Designing a minibinder against a GrpB family protein

The target is a GrpB family protein from the Parcubacteria group: MKELDKNIKRKYSFSEYDPNWKAQFSSIENFLTNIFGNKATKIEHVGSTSIEGMKAKPLIDVLVAVEKVEAFDKEKQAIVEAGYEWGENYIAPNTLLFFKLGPDGEKLENIHVCEIESAKARQFIIMRDYLRTHPEKARDYSDLKQRNVELYPNDYPAYREAKTAFLNQLELEAYEWFKTIRLDIRI

The starting binder is: MATLREQAEVLERRSSRLLRKFREFAEYFDPNDEEDRADYEGWQRTINDFAANGPARYPSYAFWEDIDDLEDLIEERIRRKRRARR

Modelled complex:
Amino acid sequence: MKELDKNIKRKYSFSEYDPNWKAQFSSIENFLTNIFGNKATKIEHVGSTSIEGMKAKPLIDVLVAVEKVEAFDKEKQAIVEAGYEWGENYIAPNTLLFFKLGPDGEKLENIHVCEIESAKARQFIIMRDYLRTHPEKARDYSDLKQRNVELYPNDYPAYREAKTAFLNQLELEAYEWFKTIRLDIRI
Amino acid sequence: MATLREQAEVLERRSSRLLRKFREFAEYFDPNDEEDRADYEGWQRTINDFAANGPARYPSYAFWEDIDDLEDLIEERIRRKRRARR
């Protein structure tokens, strides 16, 4: 263990769950509610920090779900003036990304503005809800993160492959679970 | 099908922070540093894969995390290189 600790580099930092992440989300939610008003169908805490007890990077992911992504020029300006950077030319179509950086250049907060029916919005919400209601799966994901840091501290492709394989299987399970709760049990 | 250059240009337009950070790290690259060689080669292969296969191939929850993870890893390495020069 000590020799592993001496060789571990902080390439994939994560921490134990921090209850203050709820308060950070609430603050961001209030800010975004004032900006988007009724244009936001939902403002949701998503990603690993939204799952109690899960190890995560201390990066708060917020989903702003809208009916249609439009220019949002006034909203963009207000968000940027609050210290966020706009992810111009973001790779996800029909998505606006804003992120806030810490003093060391690490991402602290992501704001994802997505259409409510988009694949990205559904993926975030379904994965969050599945992990919130399946603590064993949330623990498996936390353990994977820890194991990957120990096994692949300097090998991003291997780290990525192991994480992606796990997440792809987890996403299949989450969607099957989601179908089950949508169908309601009938007799 | 778009050429590899056209695919790289699309990725660059859609994830410009990732490519900017990779290029910034390349300015600190030390060929005598084993960690630098491993990171550069691994990151380059991943970025080339995104360019060749693009968002159309990776419509999954894991893909969104990959972009964030890689940007942060490169940024952390740049920070370490800057501190070492002092």

All structures and outcomes here are computed predictions, untested by experiment.

1. The first round makes four replacements in the binder, p.Arg17Tyr, p.Glu35Asp, p.Asp49Pro and p.Glu65Met, and computed binding goes down. Originally, binder Glu35, Asp49 and Glu65 form salt bridges with target Lys11, Arg160 and Lys163, respectively. The variant cannot be placed reliably. Lost charge pairs and a proline within helix 2 are plausible causes, but neither is isolated. The starting binder remains the parent sequence.

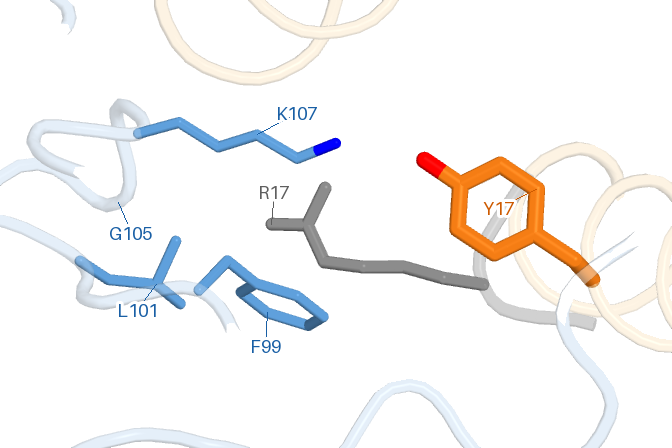
Binder p.Arg17Tyr is overlaid on the earlier pose, with the old side chain gray, the new one orange and target Phe99, Leu101, Gly105 and Lys107 blue. Dashes in these pictures mark polar contacts in a single prediction; the text goes by what most predictions agree on, which may be fewer bonds.

2. With p.Asp39Glu, predicted binding is essentially unchanged. The longer acid in helix 2 gives up its salt bridge to target Lys11 and only grazes target Asn154. Binder Glu35 also loses its bridge to that lysine, suggesting that these pairs are dispensable or offset by new packing elsewhere. The replacement is not kept.

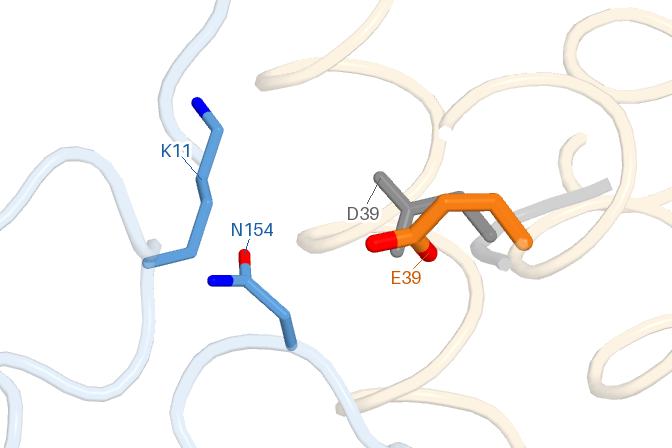
Binder p.Asp39Glu is shown with target Lys11 and Asn154.

3. The replacement p.Asp66Lys is predicted to weaken binding greatly. Binder Asp66, in helix 3, lies against target Arg160 and pairs with its charge. Lysine probably brings repulsion instead, although the variant has no dependable pose to confirm this. The parent sequence stands.

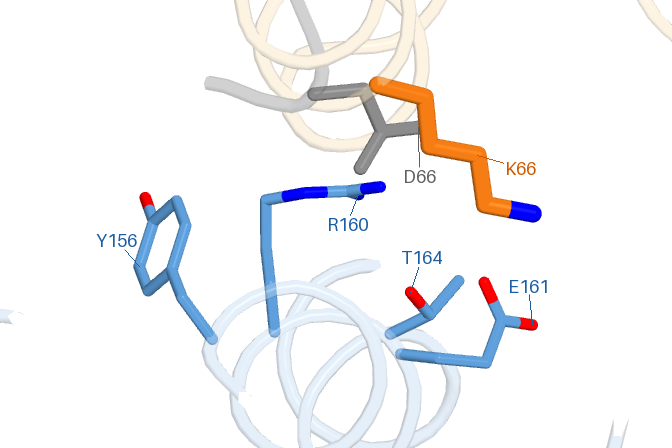
Binder p.Asp66Lys appears beside target Tyr156, Arg160, Glu161 and Thr164.

4. At the same position, p.Asp66Tyr is expected to reduce affinity. Tyrosine still rests against target Arg160 but cannot form the salt bridge, and the bridges to target Lys11 also disappear. A bulky ring seems a poor substitute for a small polar group here, and aspartate stays.

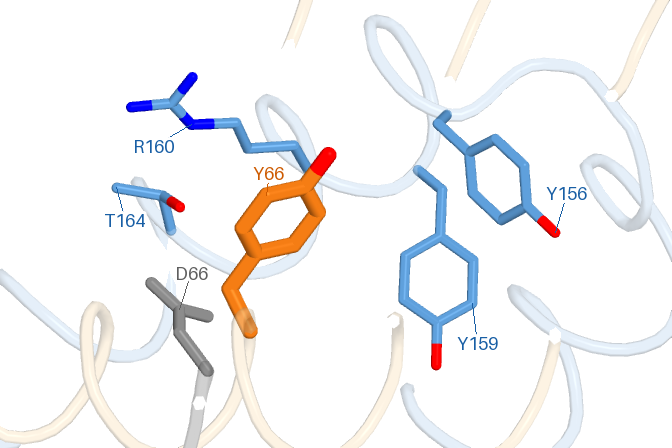
Binder p.Asp66Tyr is drawn with target Tyr156, Tyr159, Arg160 and Thr164.

5. With p.Thr46Val in helix 2, computed binding goes up sharply. Threonine contacts target Tyr156 and Arg160; valine keeps both and adds target Pro157. Exchanging a hydroxyl for a methyl preserves size and probably suits the nonpolar rings better. Elsewhere, binder Val10 gains contact with target Pro93. This variant becomes the parent sequence.

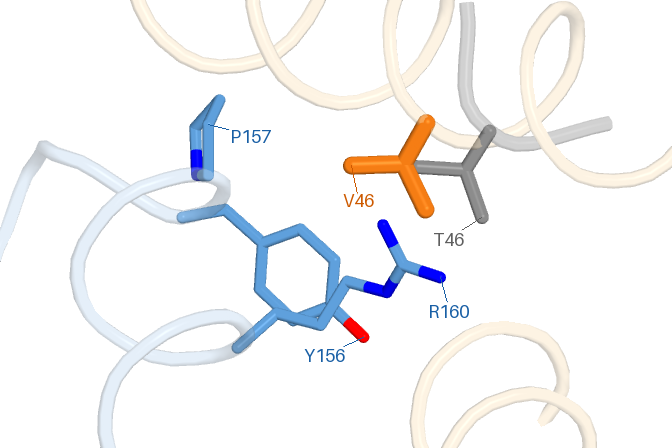
Binder p.Thr46Val is shown with target Tyr156, Pro157 and Arg160.

6. In helix 1, p.Gln7Tyr is expected to reduce affinity substantially. Glutamine only brushes target Pro93, and tyrosine finds no lasting partner. The binder shifts, losing contacts that include its Val10 against target Pro93. The local contacts do not explain so large an effect. The replacement is dropped.

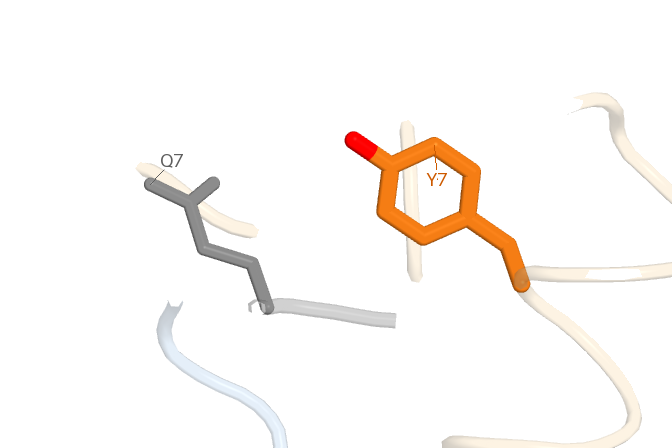
Binder p.Gln7Tyr is shown with the old binder overlaid on the new pose and no target residue near enough to draw.

7. The replacement p.Asp69Glu leaves computed binding about level. Either acid at this helix 3 position pairs with target Lys163, and glutamate adds a hydrogen bond to target Tyr159. An extra hydrogen bond need not help, perhaps because it displaces bonds to water. The parent sequence keeps aspartate.

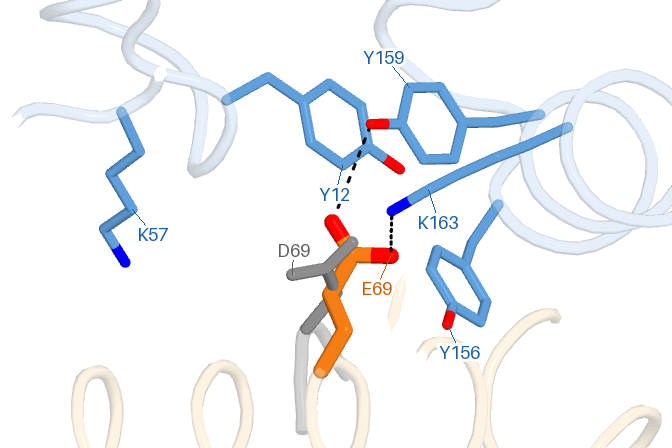
Binder p.Asp69Glu appears with target Tyr12, Lys57, Tyr156, Tyr159 and Lys163.

8. Together, p.Arg17Val, p.Arg45Glu, p.Asp66Asn and p.Arg86Gln are predicted to strengthen binding. Binder Asn66 loses the salt bridge to target Arg160 but still lies against it and hydrogen-bonds to target Thr164, so a negative charge appears unnecessary in this combination. Binder residue 45 stays against target Pro157, residue 17 remains marginal, and residue 86 has no stable partner. Removing three arginines may suit a target surface rich in positive charges, but no single replacement can take the credit. All four enter the parent sequence.

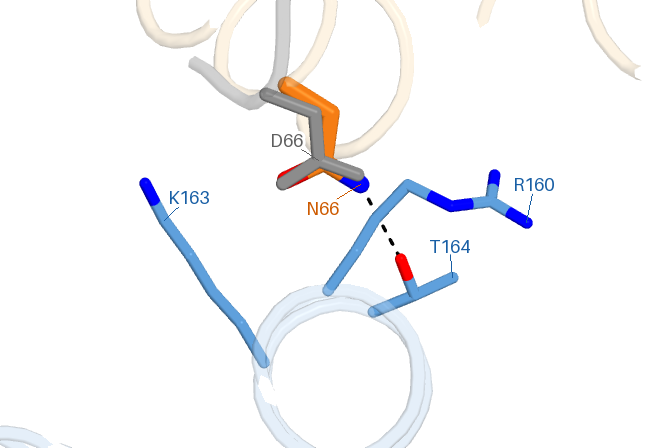
Binder p.Asp66Asn is drawn beside target Arg160, Lys163 and Thr164.

9. Computed binding goes down steeply with p.Trp43Phe. Tryptophan in helix 2 rests against target Tyr156, whereas phenylalanine holds no consistent contact. The binder moves, and helix 1 loses contacts with target Ile91 and Pro93. The larger ring system probably supplies reach that helps seat the binder. Tryptophan is retained.

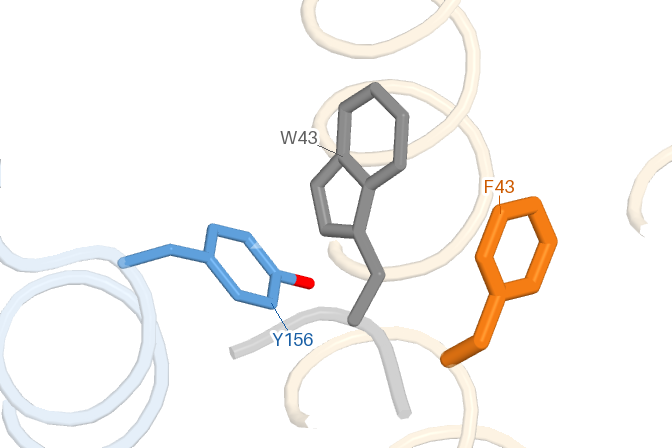
Binder p.Trp43Phe is shown with target Tyr156.

10. The replacement p.Arg14Asp is predicted to weaken binding severely. From helix 1, arginine lies along target Tyr90 and Ile91 and hydrogen-bonds to the latter's backbone. Aspartate keeps only the Ile91 packing, and the pose changes. Its short side chain probably cannot replace arginine's reach and hydrogen-bond donors. The parent sequence is unchanged.

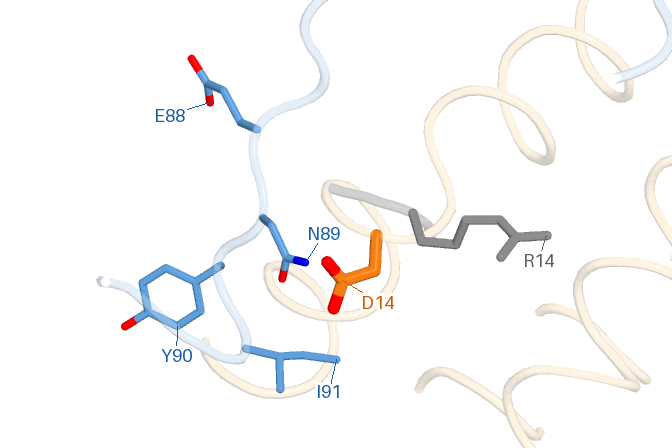
Binder p.Arg14Asp appears with target Glu88, Asn89, Tyr90 and Ile91, the old binder overlaid on the new pose.

11. Combining p.Glu34Ala, p.Asp49Asn, p.Tyr58Thr and p.Ala62Ser is expected to reduce affinity greatly. Binder Ser62 preserves packing with target Thr164 and Leu167 and adds a hydrogen bond to Asn168, while binder Thr58 still meets target Ala119. However, binder Asn49 loses the salt bridge to target Arg160, binder Ala34 loses a faint contact, and the pose shifts. The missing bridge may contribute, but the effects cannot be separated. None is kept.

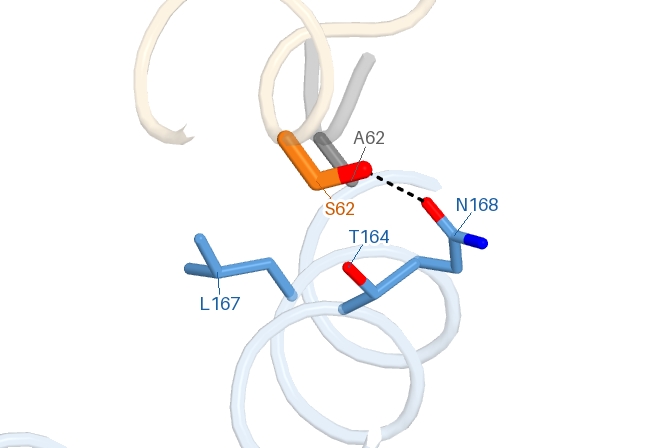
Binder p.Ala62Ser is drawn with target Thr164, Leu167 and Asn168.

12. This round brings p.Ala38Pro, p.Ser60Arg, p.Glu65Asn and p.Leu70Phe, and computed binding goes far down. In the parent sequence, Ala38 meets target Asn154, Glu65 pairs with target Lys163, and Leu70 rests on target Tyr156. No trustworthy pose emerges for the variant. Proline may disrupt helix 2, asparagine removes a charge, and phenylalanine may crowd the interface. The set is discarded.

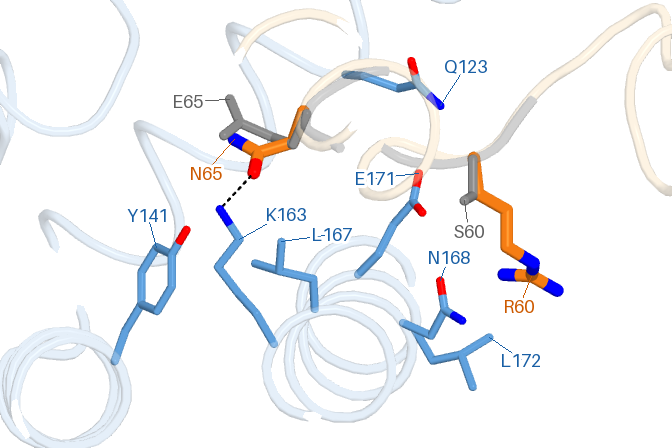
Binder p.Glu65Asn and p.Ser60Arg appear with target residues including Gln123, Tyr141, Lys163, Leu167 and Glu171.

13. With p.Gln7Tyr, p.Glu35Gln, p.Tyr58Leu and p.Asp69Glu, expected affinity hardly changes. Binder Tyr7 now lies against target Pro93, so its cost in round 6 seems to depend on context. Binder Gln35 still contacts target Lys11, binder Leu58 loses target Ala119, and the acid at binder position 69 switches from target Lys57 to Lys163. Binder Asp49 also loses its bridge to target Arg160. Gains and losses may cancel, and the parent sequence stays.

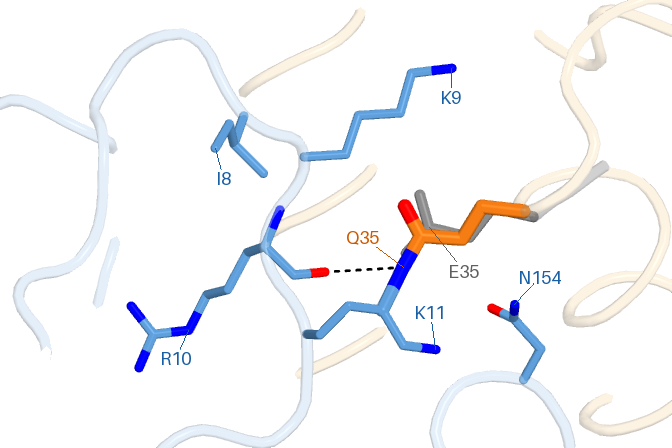
Binder p.Glu35Gln is shown with target Ile8, Lys9, Arg10, Lys11 and Asn154.

14. The replacements p.Glu35Ser, p.Ala38Tyr, p.Tyr58Trp and p.Arg79Val are predicted to weaken binding by a wide margin. The first three lose their respective contacts with target Lys11, Asn154 and Ala119. In helix 3, Val79 still touches target Gly105 but lacks arginine's hydrogen bond to that backbone and its packing against target Leu101. The binder shifts and its Trp43 leaves target Tyr156, so the damage may be spread across the interface. Nothing is carried forward.

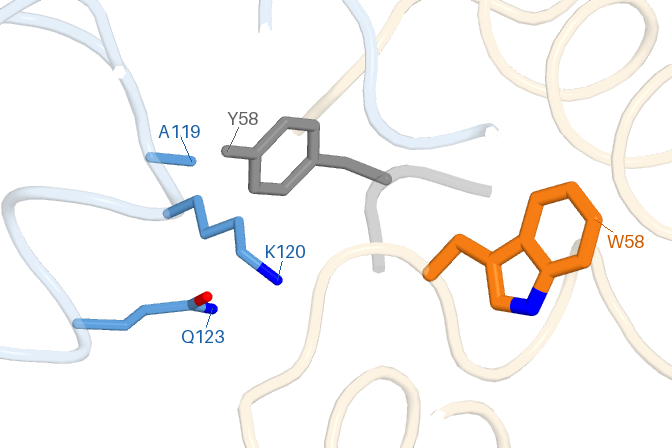
Binder p.Tyr58Trp is drawn with target Ala119, Lys120 and Gln123.

15. With p.Val10Thr, p.Val17Tyr, p.Ser60Lys and p.Tyr61Leu, computed binding goes down. Binder Val10 covers target Ile91, Ala92 and Pro93, whereas the more polar threonine only skims Pro93. Binder Leu61 keeps the backbone hydrogen bond to target Glu171 but loses target Leu167. Binder Tyr17 gains packing against target Asn89, and binder position 60 stays peripheral. Reduced nonpolar contact is a plausible cause, and the parent sequence is retained.

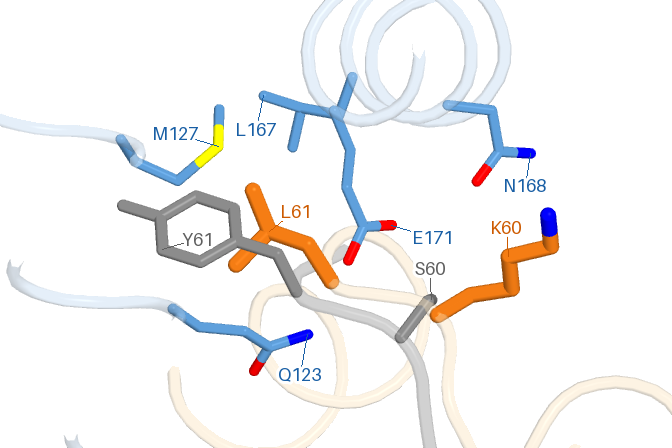
Binder p.Tyr61Leu and p.Ser60Lys appear with target Gln123, Met127, Leu167, Asn168 and Glu171.

The best design overall comes from round 8 and is predicted to bind far more strongly than the starting binder. It carries p.Arg17Val, p.Arg45Glu, p.Thr46Val, p.Asp66Asn and p.Arg86Gln: MATLREQAEVLERRSSVLLRKFREFAEYFDPNDEEDRADYEGWQEVINDFAANGPARYPSYAFWENIDDLEDLIEERIRRKRRARQ

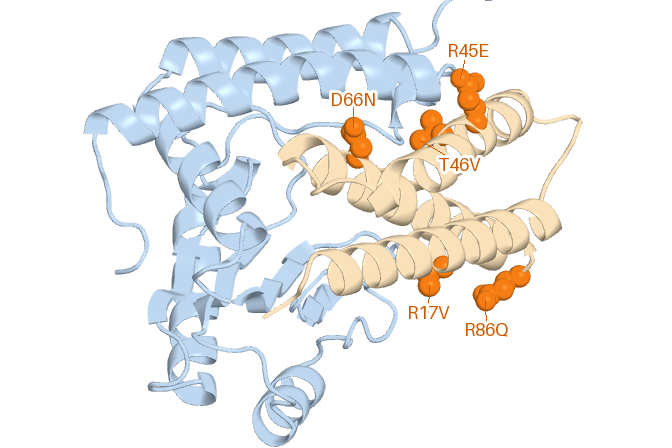
The final complex shows the target in pale blue and the binder in pale orange, with side chains that differ from the start as orange spheres.

The predictions favor a binder that covers target Tyr156 and Pro157 with nonpolar side chains. Single replacements support valine at binder position 46 and tryptophan at 43, and binder Leu70 and Leu73 meet the same tyrosine. At the target loop from Tyr90 to Pro93, they favor a long hydrogen-bond donor, binder Arg14. Near target Arg160 and Thr164, they favor a small polar residue at binder position 66, aspartate or asparagine.

Evidence from combined replacements is less certain. It points toward keeping the binder's nonpolar Val10 on that loop, aromatic Tyr61 against target Leu167, acidic Glu65 beside target Lys163, and long Arg79 at target Gly105. The predictions argue against lysine or tyrosine at binder position 66, a smaller ring at 43, aspartate at 14 and, more tentatively, proline within helix 2.